The target is a histidine phosphatase family protein from Actinomycetota, possibly a single domain of a longer chain. The site is built mostly from helices and loops, and it mixes aromatic and aliphatic side chains with charged ones, including several arginines.

Target sequence: MTTILLTRHGETDWNLQRRVQGHVDRPLNDRGREQARALAEELRDEHFDAVYSSDLARAQETAAIVARHRGLDVSTLPALREKNFGSWEGLTDAEVLSRYPAARSGPWGDGESTEEVADRVMGAILEISERHPDARVLVVTHGGPIRAVLSRAHVNGGGNASARVVVDNCAVNIVEIRDAVLRVPQVDLPPSP

Starting minibinder, 89 residues long: SVLSEEQVRELKRALSSSPHFKYYEPIIEAAASGSPGADDLVELLFQLVSLHEKGDEEGIIYLLKRFIEHDDFVAPAKEVVRPLYEAMR

Folding the sequences together gives this model.
């Protein structure tokens, strides 16, 4: 069985500005680095056999802060990236709605579909589980990927009734993988008040 | 992300006792159709059903507010949800 601590990256300025990030490589802000350091402290007694992240700077830096002083390198997987939002990247909610008033239906124009994201993220999670049997692995990724994993577990009967659709920066979800079957025993750790 | 026809029926049945059911229906249809943010709407709907079955209307209002205001969800999904929030608050 592989246990994955599936974690969202720390805050960026575009989180604060409510701008779509996707594949645009925004760094952590000062608060995002503080969140990552607080997460590292919360997890100080947790053993990890490996650390993975997406190759986007915000995820890599979060993973690196948590992995500090553990003797572990951060391995990157592009398949763990946030959804590619194409032409929506950099836009606020108001700008999306103004420029794309018909976007209420159908797939993204020049971005990824929801299914494409779910397929590549699940592929990455299963690949990690095959590389690390009977191990504990930290995985730093993005909100969209985390929700995709939680949704796939739910559809297959391995979900968690306490799962939260709102995934906060540096929130941790426990994902267990046995014989390519997912279970989610715990969500939102440490629990947000 | 695409709900089965049985899951759609189960969501409608579970929420049918709500006086705001007409505002839930567009959210269920968006979640079922693969619209932008459909996976996020599926997860939202399961949480809304849980709160509704507990009679926790304040919890529903809070969750809807969090969803609409959060940076991690796309504007089309927020706009499908907004009428329900406005009706309940």
């Amino acid at each position: 069985m592989t246990t994955i601590l599936l974690t969202r990256h720390g805050e960026t300025d575009w989180n604060l500005q409510r701008r779509v990030q996707g594949h645009v490589d925004r760094p952590l802000n000062d608060r995002g680095r503080e969140q990552a350091r607080a997460l590292a402290e919360e997890l100080r007694d947790e053993h990890f056999d490996a650390v993975y992240s997406s190759d986007l700077a915000r995820a890599q830096e979060t993973a690196a802060i948590v992995a500090r002083h553990r003797g572990l390198d951060v391995s990157t997987l592009p398949a763990l990236r946030e959804k590619n939002f194409g032409s929506w990247e950099g836009l606020t909610d108001a700008e999306v709605l103004s420029r794309y008033p018909a976007a209420r239906s159908g797939p993204w124009g020049d971005g990824e579909s929801t299914e494409e994201v779910a397929d590549r993220v699940m592929g990455a999670i299963l690949e990690i589980s095959e590389r690390h049997p009977d191990a504990r692995v930290l995985v730093v990724t993005h909100g969209g990927p985390i929700r995709a994993v939680l949704s796939r577990a739910h559809v297959n009967g391995g979900g968690n009734a306490s799962a939260r659709v709102v995934v906060d920066n540096c929130a941790v979800n426990i994902v267990e993988i046995r014989d390519a079957v997912l279970r989610v025993p715990q969500v939102d750790l440490p629990p947000s008040p | 992300s695409v709900l089965s026809e049985e899951q759609v029926r189960e969501l409608k049945r579970a929420l049918s006792s709500s006086p705001h059911f007409k505002y839930y229906e567009p959210i269920i249809e968006a979640a079922a159709s693969g619209s932008p943010g459909a996976d996020d709407l599926v997860e939202l709907l399961f949480q809304l059903v849980s709160l509704h079955e507990k009679g926790d209307e304040e919890g529903i209002i809070y969750l809807l507010k969090r969803f609409i205001e959060h940076d991690d969800f796309v504007a089309p999904a927020k706009e499908v949800v907004r009428p329900l929030y406005e009706a309940m608050r």

All structures and outcomes here are computed predictions, so real binding may differ. Every mutation is in the binder, and each mutant is made from and compared with the current lead, the best design up to that point.

Q: Is valine 74 to tyrosine predicted to improve complementarity with the target?

A: No, predicted binding worsens. Binder Val74 sits in a loop, against the target's Phe85 and Trp88. Tyrosine keeps both contacts and reaches target Trp108, but the binder shifts, and its Pro36, Asp40 and Glu43 each lose packing. The larger ring probably cannot fit without displacing the rest of the interface.

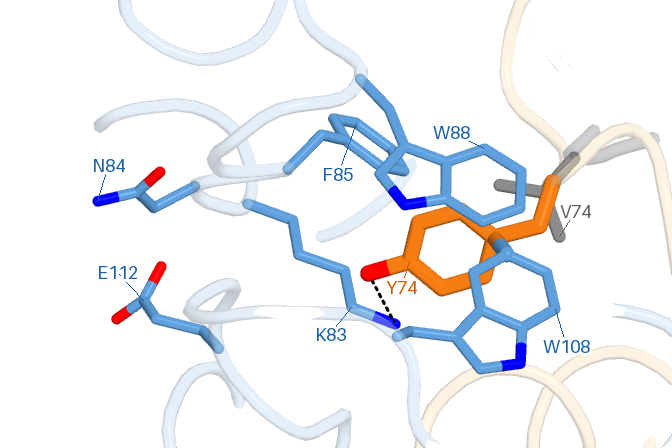
Valine 74 to tyrosine, with the old side chain in gray, the new one in orange, and target residues including Phe85, Trp88 and Trp108 in blue. These views use one predicted model apiece and draw its polar contacts as dashes; the description keeps to bonds found in a majority of the models.

Q: Does aspartate 40 to phenylalanine improve, impair or maintain binding?

A: It is predicted to impair it. Asp40, in the binder's third helix, forms a salt bridge with target Arg147. Phenylalanine still lies against that arginine but cannot pair with its charge. Binder contacts with target Trp88, Val96 and Leu97 also drop away, so the cost may extend beyond the salt bridge.

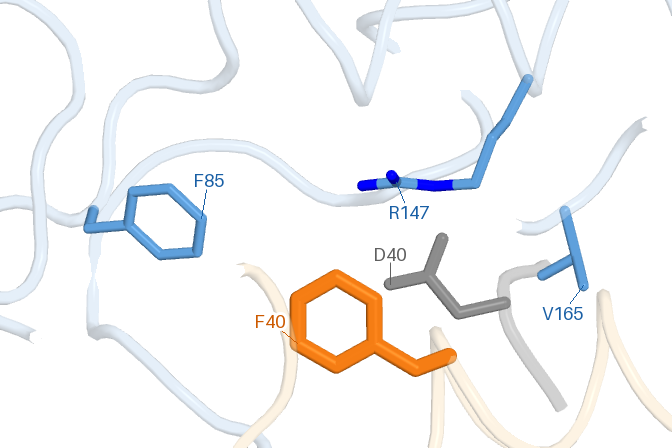
Aspartate 40 to phenylalanine, beside target Phe85, Arg147 and Val165.

Q: Is predicted binding better after phenylalanine 67 to tyrosine, or not?

A: Not better, about the same. Phe67, in the binder's fourth helix, rests on target Val165, whereas tyrosine only grazes Val165 and Val166. The added hydroxyl and looser contact seem tolerable, and the current lead keeps phenylalanine.

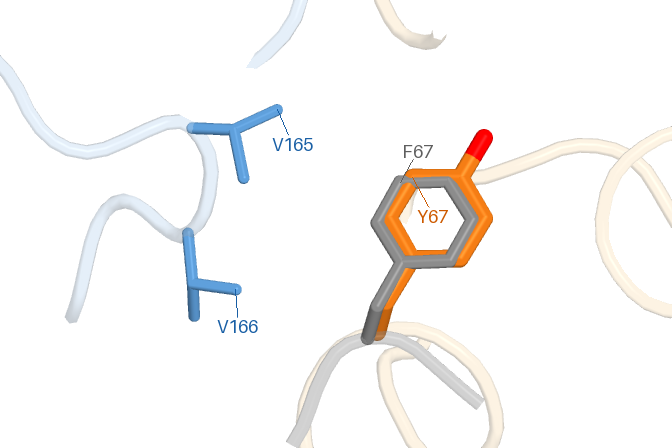
Phenylalanine 67 to tyrosine, with target Val165 and Val166.

Q: Would you expect serine 35 to alanine to destabilise the complex?

A: No, modelled stability stays about level. This binder loop serine hardly reaches target Arg104, and alanine only brushes Arg104 and Ser105, so the hydroxyl probably contributes little. Binder Asp40, Leu44 and Phe46 lose some packing without an evident penalty.

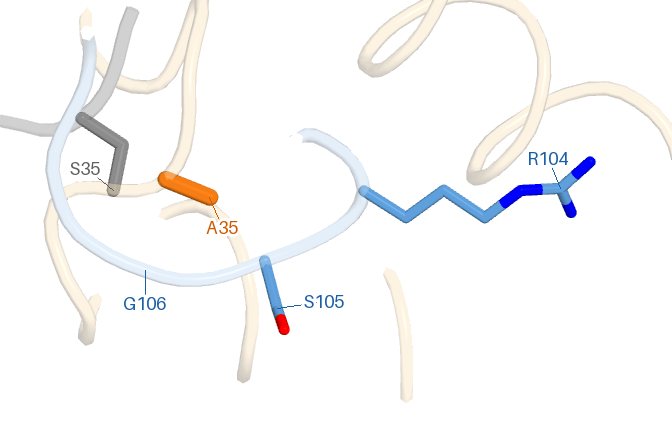
Serine 35 to alanine, near target Arg104, Ser105 and Gly106.

Q: How do isoleucine 68 to phenylalanine and glutamate 69 to methionine together affect binding strength?

A: Predicted binding strength decreases. Both original residues, at the end of the binder's fourth helix, hydrogen bond to target Arg18 through their backbones. Afterwards, Phe68 has no lasting contact and Met69 merely skims that arginine. The new side chains may move the backbone out of position, though neither mutation can be blamed individually.

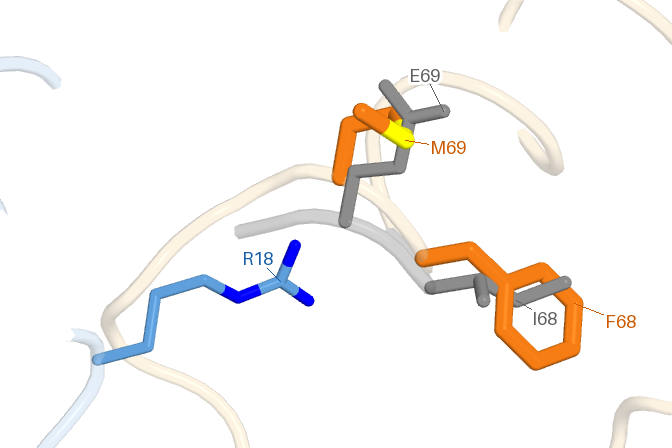
Isoleucine 68 to phenylalanine and glutamate 69 to methionine, with target Arg18.

Q: Is lysine 78 to glutamate beneficial, detrimental or neutral?

A: Detrimental, in the prediction. Lys78, in the binder's fifth helix, forms a salt bridge with target Asp93 while sitting near the like charge of target Arg18. Glutamate pairs with Arg18 instead. New hydrogen bonds appear nearby, but binder Val74 loses its hold on target Phe85 and Trp88, suggesting that switching partners pulls the neighbouring loop off its hydrophobic seat.

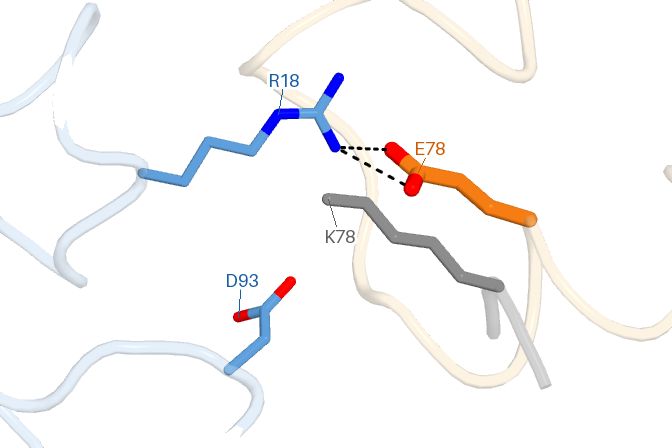
Lysine 78 to glutamate, with target Arg18 and Asp93.

Q: Do glutamate 69 to tyrosine and proline 76 to glutamate improve the fit to the target?

A: No, predicted binding is far worse. In the current lead, the backbone of Glu69 bonds to target Arg18, and Pro76 nestles against target Trp88 and Ala103. The mutant cannot be placed reliably, so its contacts are unknown. A charge in place of that hydrophobic proline is a plausible problem, but the two effects cannot be separated.

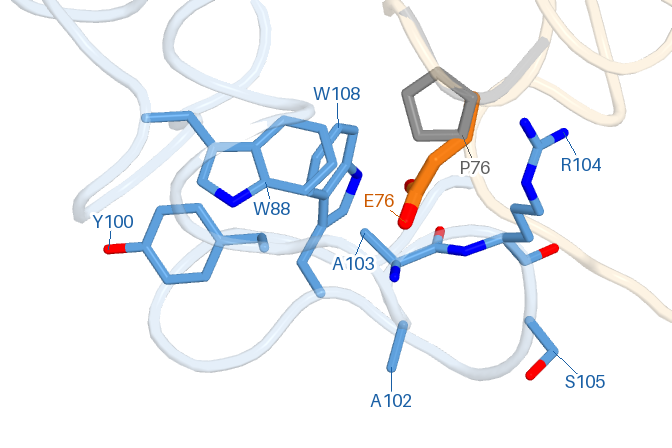
Proline 76 to glutamate, with the mutant overlaid on the earlier design's pose near target Trp88, Ala103 and Trp108.

Q: Is predicted binding better after serine 35 to histidine plus proline 36 to serine, or not?

A: Better, yes. Previously, binder Ser35 scarcely met the target and Pro36 leaned on target Trp108. Now His35 lies against target Arg104 and Ser105 and hydrogen bonds to the Arg104 backbone, while Ser36 bonds to the backbones of target Ala103 and Gly106. Serine offers a hydroxyl and a backbone NH that proline lacks, which may suit this exposed backbone, though the pair shares the credit. Despite losing the salt bridge from binder Asp40, this mutant replaces the starting design as the current lead.

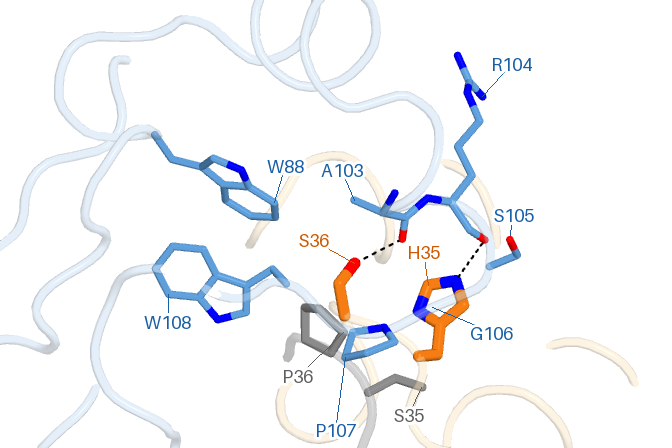
Serine 35 to histidine and proline 36 to serine, alongside target Ala103, Arg104, Ser105, Gly106 and Trp108.

Q: Does glutamate 43 to leucine improve, impair or maintain binding?

A: It is predicted to improve it. In the current lead's third helix, Glu43 makes only glancing contact with target Arg147, Ser151 and Val165. Leucine settles against target Arg147, Leu150 and Val165, and binder Asp40 regains its salt bridge. A nonpolar side chain probably suits this patch of two aliphatic residues and an arginine's hydrocarbon stem. Leu43 is carried forward.

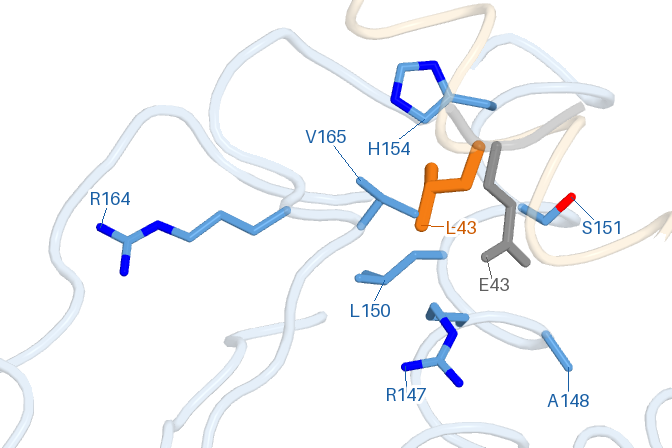
Glutamate 43 to leucine, among target Arg147, Leu150, Ser151 and Val165.

Q: Would you expect arginine 66 to lysine to destabilise the complex?

A: No, computed stability is much the same. Lysine preserves the fourth helix's contact with target Val166 but drops the salt bridge to target Asp168. Meanwhile, binder Asp39 gains interactions with target Ser151 and Arg152. Either the lost bridge matters little or those gains offset it. Arg66 stays.

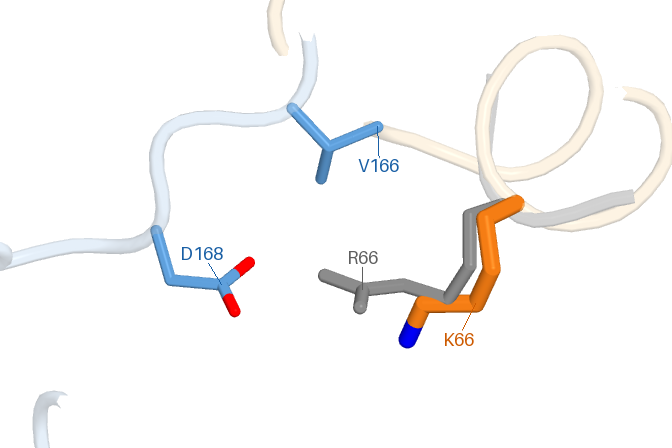
Arginine 66 to lysine, with target Val166 and Asp168.

Q: What does histidine 35 to serine do to binding strength?

A: Predicted binding strength increases. The histidine's hydrogen bond to the backbone of target Arg104 goes, and serine touches the target only lightly. However, the backbone of binder Ser36 now bonds to target Thr114, and binder Asp39 engages target Ala148 and Ser151. A small residue may let the loop settle more favourably. This mutant becomes the current lead, and it hints that Ser36 is the useful half of the earlier pair.

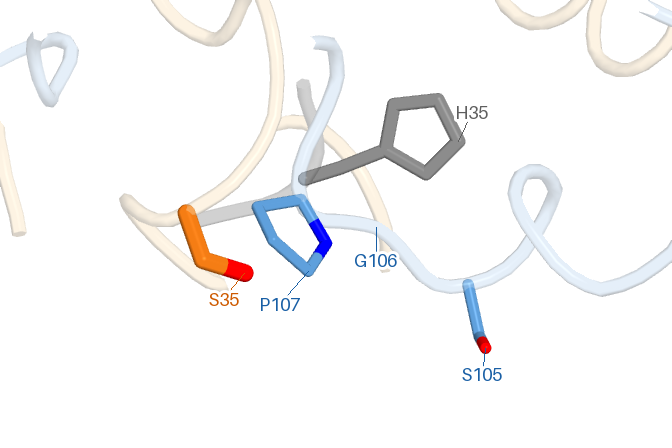
Histidine 35 to serine, with the earlier binder overlaid on the mutant's pose near target Ser105, Gly106 and Pro107.

Q: Which label fits valine 2 to tryptophan combined with arginine 66 to tyrosine: beneficial, detrimental or neutral?

A: Strongly detrimental, as modelled. Near the binder's N terminus, Val2 contacts target Arg152 and Val155. Tryptophan spreads over target Thr114, Ala118, Ser151 and Arg152 and bonds to Glu115, while Tyr66 replaces the salt bridge to target Asp168 with a hydrogen bond. Binder Ser36 and Asp39 lose the contacts they have just gained. The bulky indole may crowd them out, but neither mutation is tested alone.

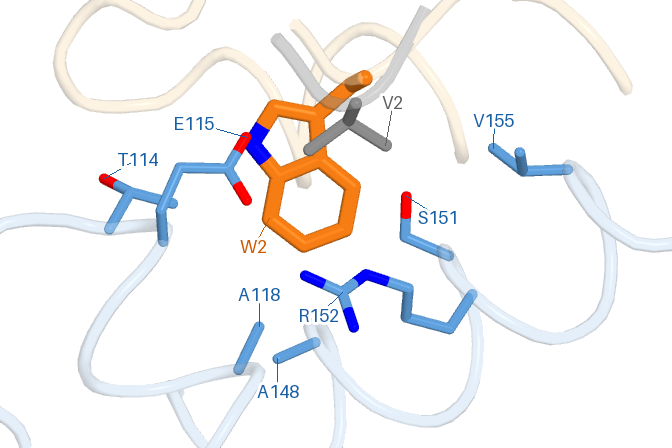
Valine 2 to tryptophan, with target Thr114, Glu115, Ala118, Ser151 and Arg152.

Q: Does valine 74 to threonine improve complementarity at the interface?

A: No, predicted binding is essentially unchanged. Threonine keeps valine's contacts with target Phe85 and Trp88, though not Trp108. It has nearly the same shape as valine, so alongside the tyrosine result this suggests that size matters more here than strict hydrophobicity. Val74 remains.

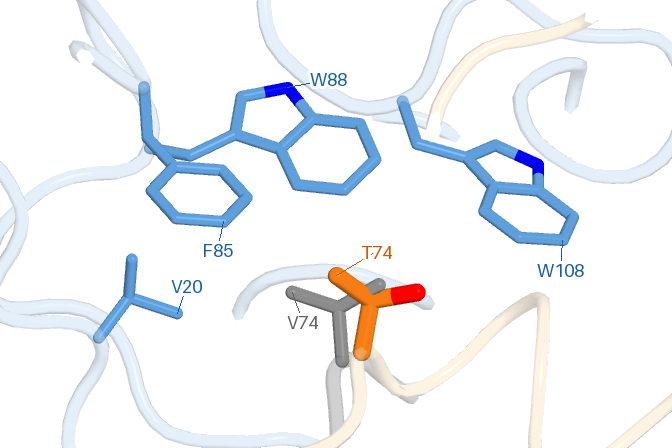
Valine 74 to threonine, among target Val20, Phe85, Trp88 and Trp108.

Q: Does tyrosine 62 to tryptophan improve, impair or maintain binding?

A: It is expected to maintain it. Tyr62, in the binder's fourth helix, touches Pro193 at the very end of the target chain. Tryptophan makes no consistent contact, which suggests this peripheral interaction is dispensable. The current lead keeps tyrosine.

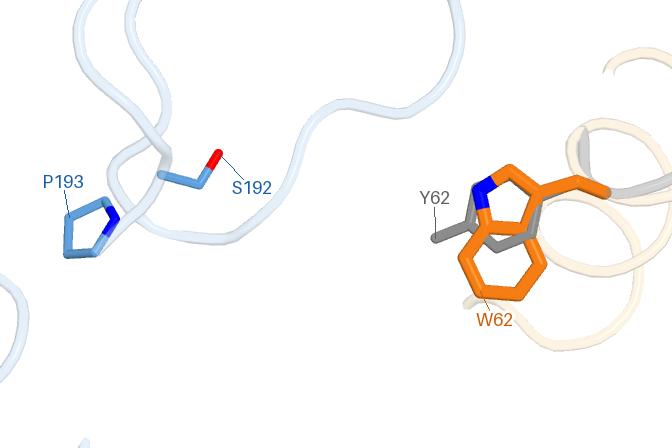
Tyrosine 62 to tryptophan, near target Ser192 and Pro193.

Q: Is predicted binding better after tyrosine 62 to asparagine plus phenylalanine 73 to aspartate, or not?

A: No, it is far worse. Binder Phe73 extends from a loop to lie against target Arg147, Val165 and Val166. Aspartate exchanges that packing for a salt bridge with Arg147, while Asn62 loses touch with target Pro193. Since tryptophan at position 62 gives up the same contact harmlessly, removing the Phe73 ring is the likelier cause.

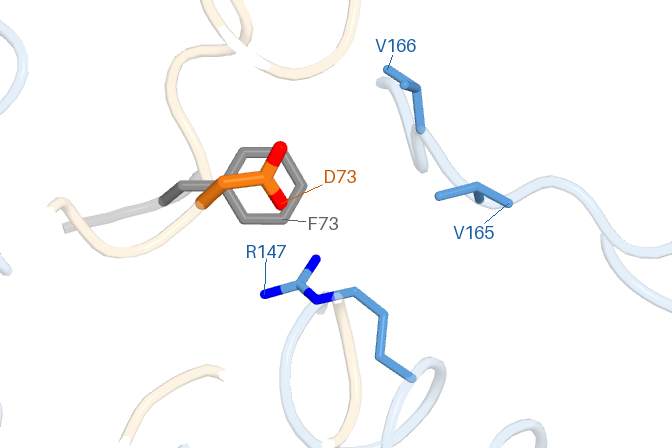
Phenylalanine 73 to aspartate, with target Arg147, Val165 and Val166.

Q: Would you expect phenylalanine 73 to tryptophan to destabilise the complex?

A: Yes, the prediction is a large loss of stability. Tryptophan still meets target Arg147 and reaches Val167, but it leaves Val165 and Val166. Binder Gln47 and Phe67 also lose their contacts with target Val165. Being aromatic is apparently not enough, and the bigger ring may push its neighbours away from the target.

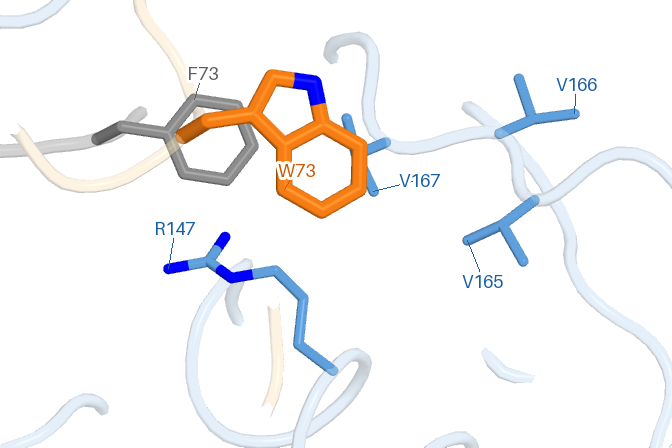
Phenylalanine 73 to tryptophan, with target Arg147, Val165, Val166 and Val167.

Q: What is the impact of aspartate 72 to tyrosine on binding strength?

A: Predicted binding strength is about the same. In the binder's loop, Asp72 forms salt bridges with target Arg8 and Arg147 but sits near the like charge of target Glu82. Tyrosine keeps the backbone hydrogen bond to Arg147 and fits against target Arg8, Gly143, Arg147, Val166 and Val167. Added packing and reduced repulsion may balance the lost bridges. Asp72 is retained.

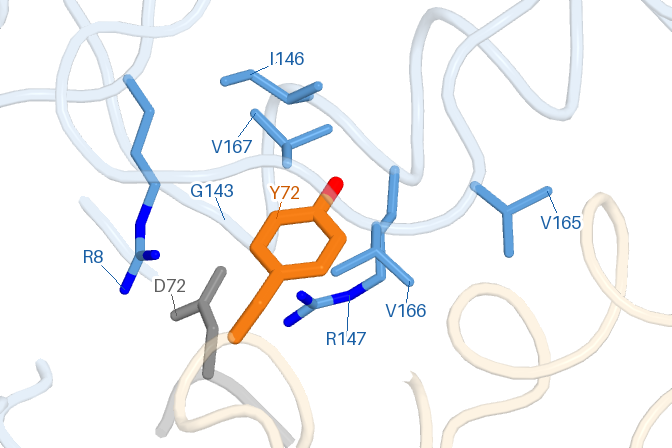
Aspartate 72 to tyrosine, among target Arg8, Gly143, Arg147, Val166 and Val167.

The best design overall carries proline 36 to serine and glutamate 43 to leucine, with position 35 back at serine. It ranks far above the start in predicted binding, and its interface is modelled with confidence.

Final sequence: SVLSEEQVRELKRALSSSPHFKYYEPIIEAAASGSSGADDLVLLLFQLVSLHEKGDEEGIIYLLKRFIEHDDFVAPAKEVVRPLYEAMR

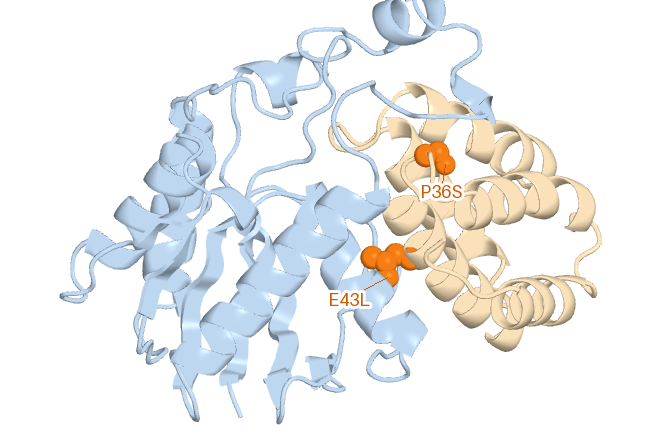
The whole final complex, with the target in pale blue, the binder in pale orange, and the changed binder side chains, Ser36 and Leu43, as orange spheres.

For this target, the predictions favor closely fitted hydrophobic side chains on two patches. Around target Arg147 and Val165, they favor leucine at binder position 43 and phenylalanine at 73. On target Phe85, Trp88 and Trp108, they favor a compact residue at binder position 74, valine or threonine, with Pro76 packed alongside.

Polar contacts surround these patches. The favored binder has a small residue at 35 and serine at 36, with Asp39, Asp40 and Lys78 pairing with target Arg152, Arg147 and Asp93 respectively, and the backbone of Glu69 bonding to target Arg18. Binder positions 62, 66, 67 and 72 each tolerate a substitution without clear gain.

The changes to avoid are oversized rings at binder positions 73 and 74, phenylalanine at 40 and charge reversal at 78. With less certainty, the paired mutations also argue against negative charge at 73 or 76, tryptophan at 2, and bulky replacements at 68 and 69. An extra local contact seems to be worth little when it unseats the rest of the interface.